The target is a nucleotidyltransferase from Flavobacterium, possibly a single domain of it: MENQDIRWKQRFQHFVNAFKQLKNAKQLKSERAFTELELQGVIQAFEVSQELSWKVMKDFLEEQGKTDLFGSKNAVKEAFNVGLILNGEIWLEMIKSRNITSHIYDQTEVLAILEIILNDYFPVFIGFEEKMKTYL

The starting minibinder has 84 residues: MDNRVGLVRAIVRRLEQYLAEGIPDPETRRAAEELLPRARRLLREAERIAGAGREPTAGEVASVDAELARIARIDFDIYLKLNQ

The site is mostly helical. It offers the target's nonpolar F80, I90, L92 and P123, acidic E89, E93 and D120, basic K96, and a loop holding L86 and N87. The binder faces it with helices 1 and 3. All structures and binding outcomes here are computed, not measured.

Each trial makes swaps in the binder and is compared with the parent sequence, the best design so far.

Problem: Binder N3 lies against target P123 and I126, hydrogen bonding to the P123 backbone. Binder Y79 rests on target E89, L92 and E93 and hydrogen bonds to E93 and K96. With N3->I + Y79->R, would predicted binding get stronger?

Solution: No, it would weaken sharply, and no reliable pose emerges. Isoleucine's side chain cannot hydrogen bond and arginine lacks a ring, so either swap could be responsible.

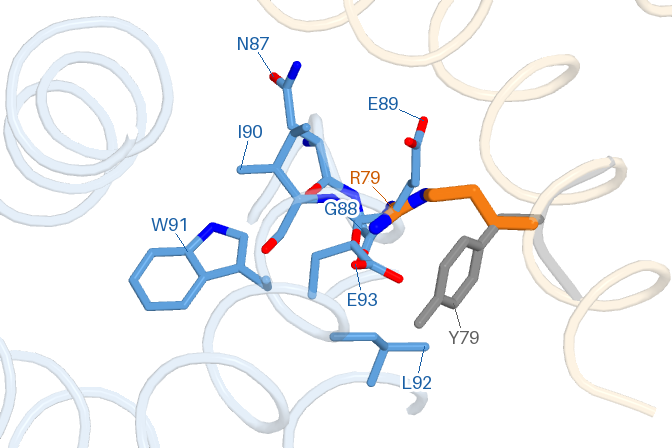
Y79->R near target E89, L92 and E93, with the variant laid onto the parent's pose (old side chain gray, new one orange, target blue). Only one of the repeated predictions is pictured each time, with dashes for its possible hydrogen bonds; the text counts only contacts that most of the models share.

Problem: Binder R14 touches target I90 and forms salt bridges with E89 and E93, while binder R73 leans on target F80. Does R14->K + R73->P outperform the parent sequence in predicted binding?

Solution: It underperforms badly, with no dependable placement. Lysine keeps the charge but loses arginine's forked tip, and proline may distort helix 3.

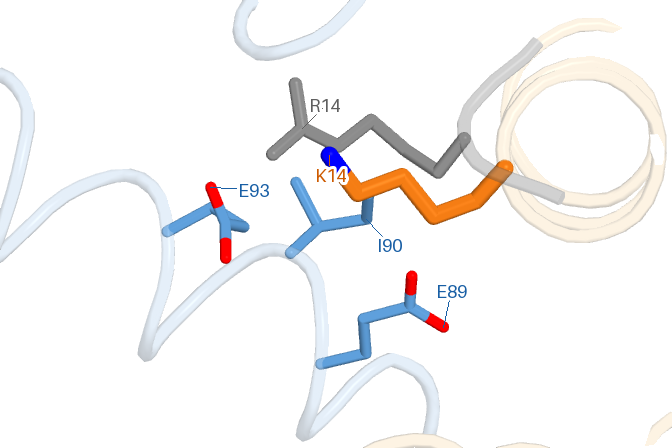
R14->K beside target E89, I90 and E93.

Problem: Binder A10 touches target I90, and binder F76 sits against target F80, G88, E89 and L92. Is predicted binding preserved, improved or reduced by A10->S + F76->Y?

Solution: Reduced. Each swap adds just a hydroxyl, and with the pose uncertain, contacts offer no explanation.

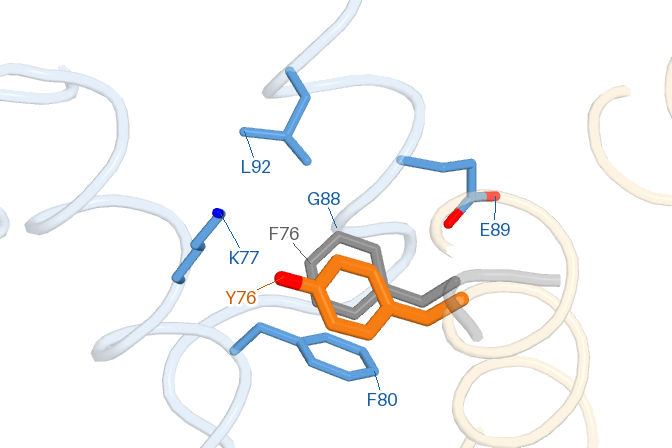
F76->Y among target F80, G88, E89 and L92.

Problem: Binder L7 covers target P123 and V124, and its backbone hydrogen bonds to N87. Binder Y79 spans target E89, L92 and E93. Does L7->R + Y79->R strengthen the predicted hold?

Solution: No, it becomes far weaker, without a settled pose. Both variants carrying R79 have fared this way, which casts suspicion on it without isolating it.

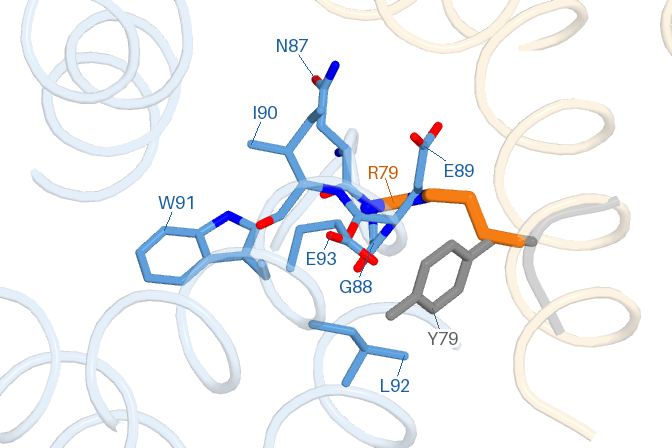
Y79->R near target E89, L92 and E93, with the variant laid onto the parent's pose.

Problem: Binder D75 sits against the like-charged target E89, and binder F76 meets target F80, G88, E89 and L92. Would D75->W + F76->M tighten predicted binding?

Solution: No, it would loosen it. The binder moves, putting W75 on target T108, E109 and A112, and M76 on I100 and E109. Added bulk at 75 or the lost ring at 76 may disfavor the original site.

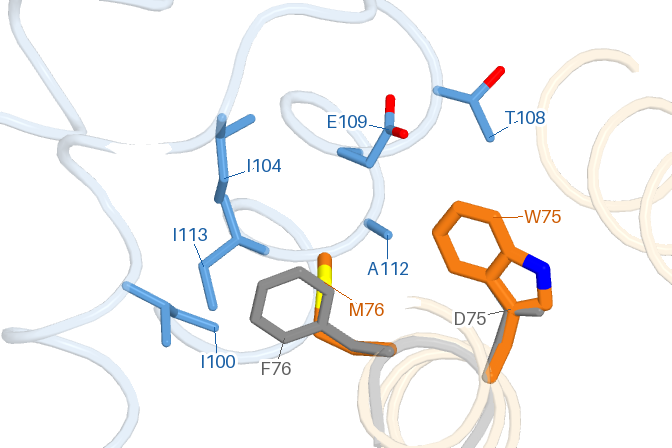
D75->W + F76->M near target I100, T108, E109 and A112, with the parent laid onto the variant's pose.

Problem: Binder A10 rests on target I90. Does A10->S alone beat the parent sequence in predicted binding?

Solution: It falls short. S10 only grazes I90, and binder R14 loses its salt bridge with target E93. In this setting, serine seems to give up a nonpolar contact without finding a polar partner.

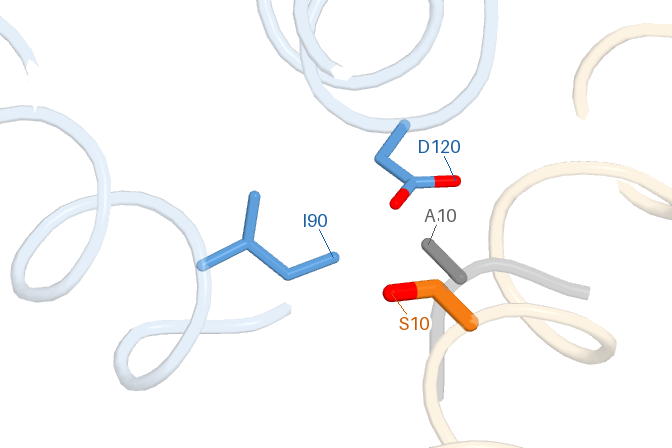
A10->S near target I90 and D120.

Problem: Binder L7 lies over target P123 and V124. Does L7->G preserve, improve or reduce predicted binding?

Solution: It reduces it. G7 merely brushes target N87 and I90, and binder N3 loses its hydrogen bond to P123. Glycine probably leaves a gap and makes the helix less stable.

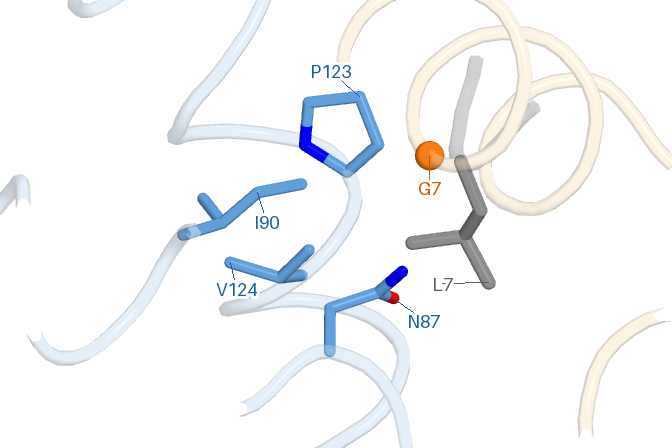
L7->G near target N87, I90, P123 and V124.

Problem: Binder A10 meets target I90 with its lone methyl group. Does A10->K strengthen the modelled grip?

Solution: No, the grip weakens greatly, and no trustworthy pose is found. Although the acidic target D120 is nearby, there is probably too little room for lysine.

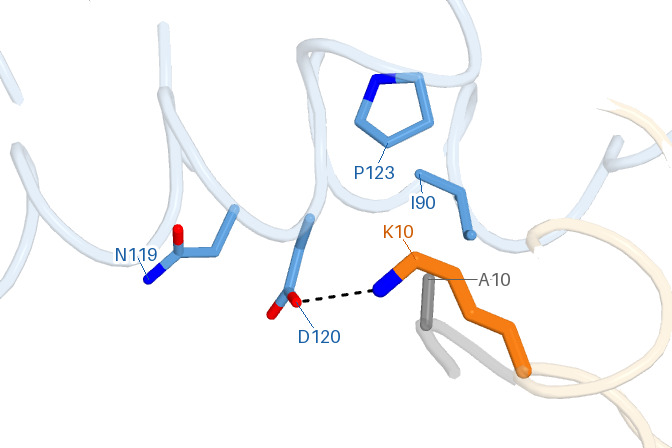
A10->K near target I90, N119, D120 and P123.

Problem: Binder F76 contacts target F80, G88, E89 and L92, and binder N83 hydrogen bonds to target K96. With F76->Y + N83->Q, would predicted binding get stronger?

Solution: Yes, and this becomes the parent sequence. Y76 stays on F80, G88 and L92, Q83 keeps the K96 bond, and binder A10 slips away from target I90. These contacts do not explain the gain or show which swap supplies it.

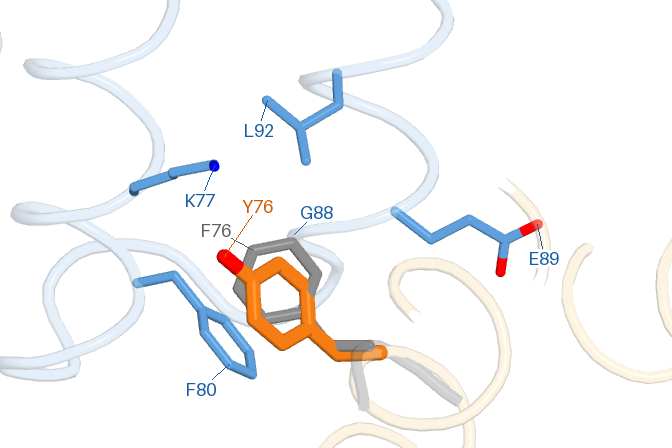
F76->Y among target F80, G88, E89 and L92.

Problem: Binder L7 rests on target P123 and V124, while binder A10 now only skims target I90 and D120. Does L7->Q + A10->S outperform the parent sequence in predicted binding?

Solution: It does, and both swaps are kept. Q7 retains leucine's packing, and S10 hydrogen bonds to D120. Binder R14 gains a salt bridge with D120 and leaves E89, while N3 loses its P123 bond. Serine hurt earlier, so its value probably depends on surroundings that let it reach D120.

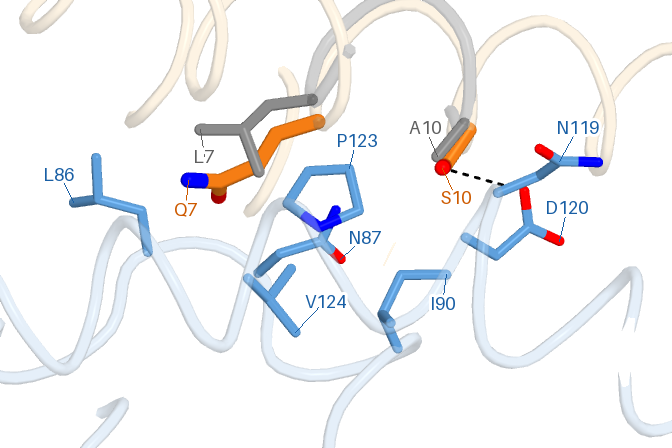
L7->Q + A10->S near target I90, D120, P123 and V124.

Problem: Binder Q7 lies along target P123 and V124. Is predicted binding preserved, improved or reduced after Q7->T?

Solution: Greatly reduced. T7 hardly reaches target N87, P123 or V124. Like glycine, threonine appears too short for a patch that leucine and glutamine both cover.

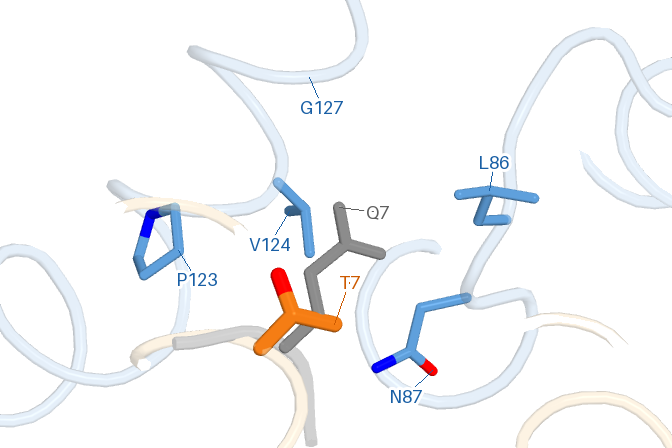
Q7->T near target N87, P123 and V124.

Problem: Binder D75 holds its negative charge close to target E89. Does D75->L strengthen the predicted hold?

Solution: Yes, and L75 joins the parent sequence. It nestles against E89, as does binder R14, which gives up its D120 salt bridge. Binder N3 regains its P123 bond, and S10 presses closer to D120. Relief of charge repulsion is the likely reason.

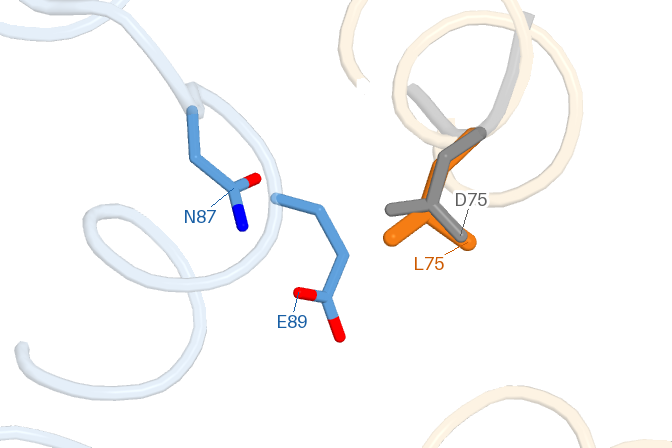
D75->L beside target N87 and E89.

Problem: Binder R73 leans on target F80. Would R73->L make predicted binding stronger?

Solution: No, much weaker, and the pose becomes uncertain. Arginine's long reach and flat, charged tip may suit the aromatic ring in a way that neither leucine nor proline can.

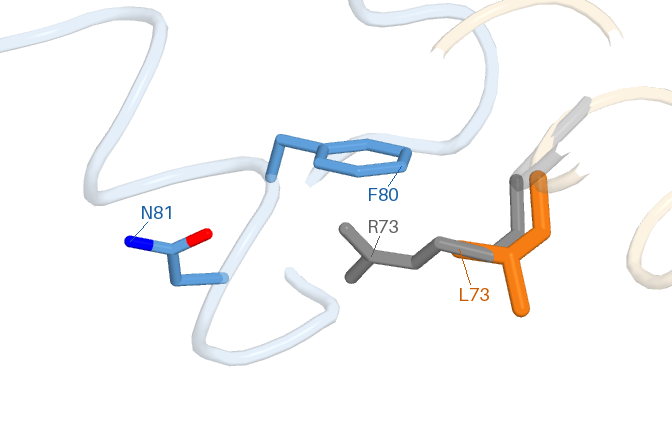
R73->L near target F80 and N81.

Problem: Binder Y76 contacts target F80, G88 and L92. Binder Y79 covers target E89, L92 and E93 and hydrogen bonds to E93 and K96. Does Y76->I + Y79->A surpass the parent sequence in predicted binding?

Solution: It lags far behind. The binder relocates, with both new residues making only glancing contact around target I100. The two rings together probably anchor helix 3.

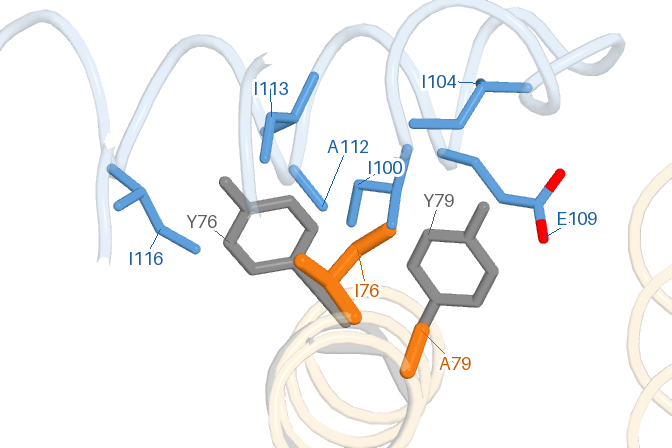
Y76->I + Y79->A near target I100, I104, E109 and I113, with the parent laid onto the variant's pose.

Problem: Binder S10 hydrogen bonds to target D120, and binder Q83 to target K96. Does S10->L + Q83->E preserve, improve or reduce predicted binding?

Solution: It reduces it severely. L10 touches I90 and D120, E83 forms a salt bridge with K96, and binder Q7 and R14 gain contacts, but N3 lets go of target P123 and I126. Leucine's bulk may pry helix 1 away, though E83 could share the blame.

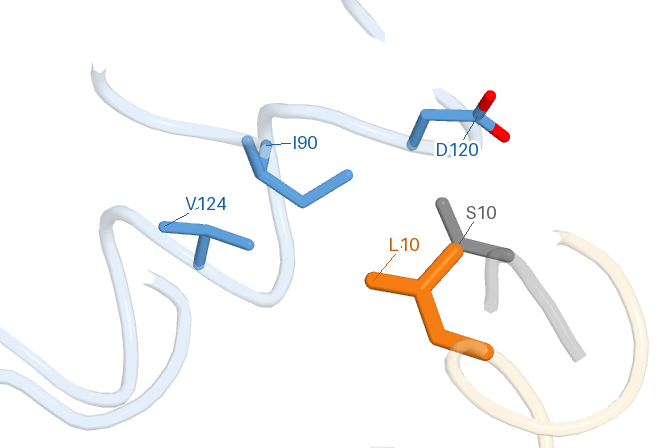
S10->L near target I90, D120 and V124.

Problem: Binder Q17 has no lasting contact with the target. Does Q17->R strengthen the modelled grip?

Solution: Yes, and R17 is carried forward. It takes over the salt bridge to target E93 from binder R14, while Q7 loses touch with target V124. An extra positive charge plausibly suits this acidic patch, with separate arginines now serving E89 and E93.

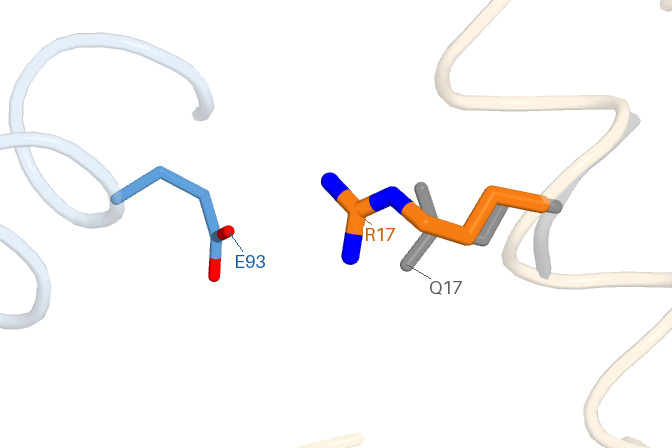
Q17->R beside target E93.

Problem: Binder R14 touches target I90 and pairs with E89. Binder Y79 lies on target E89, L92 and E93, hydrogen bonding to E93. With R14->H + Y79->D, would predicted binding get stronger?

Solution: No, it would drop steeply, leaving no credible pose. Histidine is shorter and mostly uncharged, and aspartate puts a negative charge among target glutamates, so both may contribute.

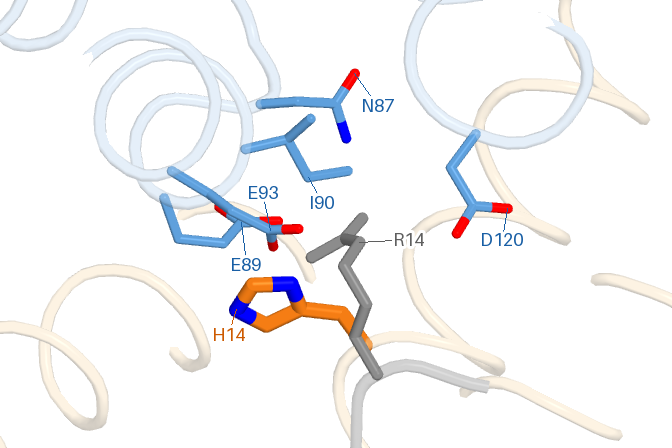
R14->H near target E89, I90 and E93.

Problem: Binder A69 scarcely touches target L86, and binder L80 only skims target K77 and L92. Does A69->M + L80->F outperform the parent sequence in predicted binding?

Solution: It underperforms. M69 settles on L86, but the binder's new F80 finds no steady partner. Binder R73 gains a hydrogen bond to the target's F80 backbone, and R14 takes E93 back from R17. The added bulk may shift the fit, though neither swap is isolated.

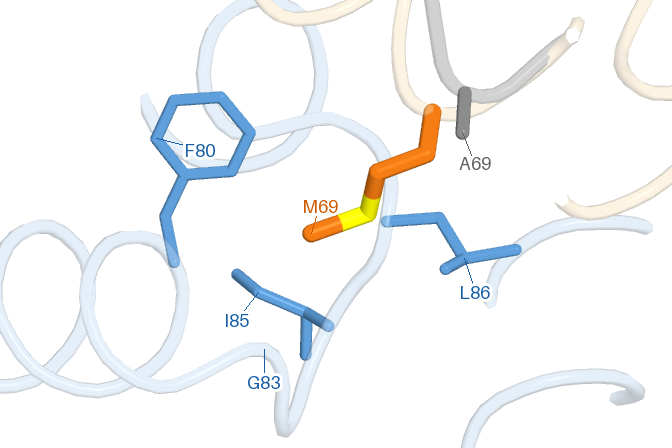
A69->M near target F80, I85 and L86.

Problem: Binder Y76 rests on target F80 and G88. Is predicted binding preserved, improved or reduced following Y76->D?

Solution: Sharply reduced. D76 still touches both, adding hydrogen bonds to target N87 and the backbone of G88 and E89, while binder A72 meets target L86. These gains probably cannot repay losing the ring and partly burying a charge near E89.

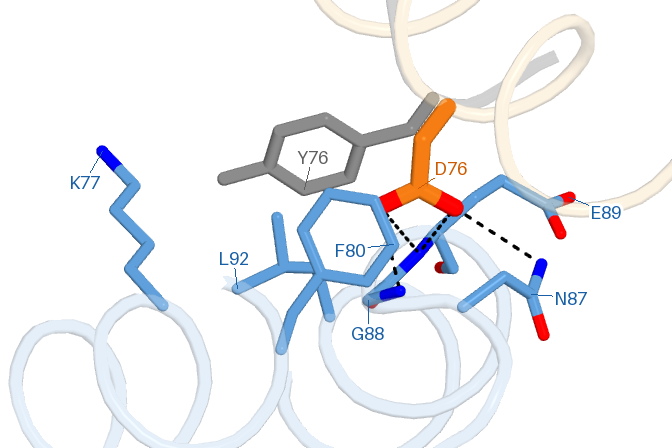
Y76->D among target F80, N87, G88 and E89.

The best design carries L7->Q + A10->S + Q17->R + D75->L + F76->Y + N83->Q. It has a confidently modelled interface and is predicted to bind far better than the start: MDNRVGQVRSIVRRLERYLAEGIPDPETRRAAEELLPRARRLLREAERIAGAGREPTAGEVASVDAELARIARILYDIYLKLQQ

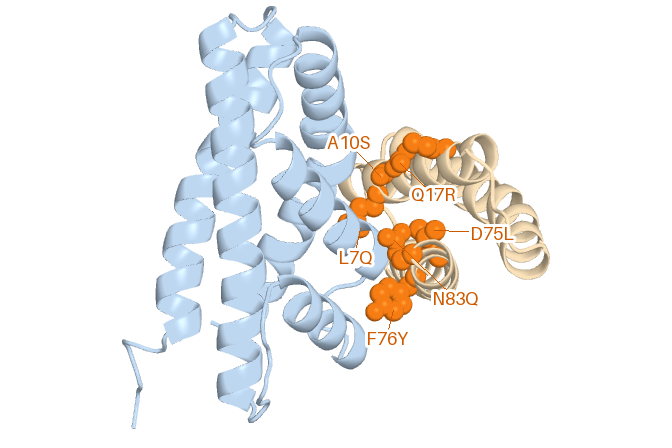
The final complex, with the target pale blue, the binder pale orange and side chains that differ from the start as orange spheres.

On binder helix 1, the predictions favor a side chain at 7 long enough to cover target P123, and a small one at 10, with serine useful where it reaches D120. Arginines at 13, 14 and 17 pair with target D120, E89 and E93. Binder N3 and Y18 add hydrogen bonds to P123 and E89, though neither is tested alone.

On helix 3, they favor arginine at 73 against target F80, uncharged leucine at 75 beside E89, an aromatic ring at 76 over F80 and G88, tyrosine at 79 across E89, L92 and E93, and a neutral amide at 83 for K96.

They disfavor very short residues at 7, bulk at 10, acids near target E89, and removing R73 or the rings at 76 and 79. Extra contacts alone do not guarantee better predicted binding, and a swap that hurts in one parent sequence can belong to a better design in another.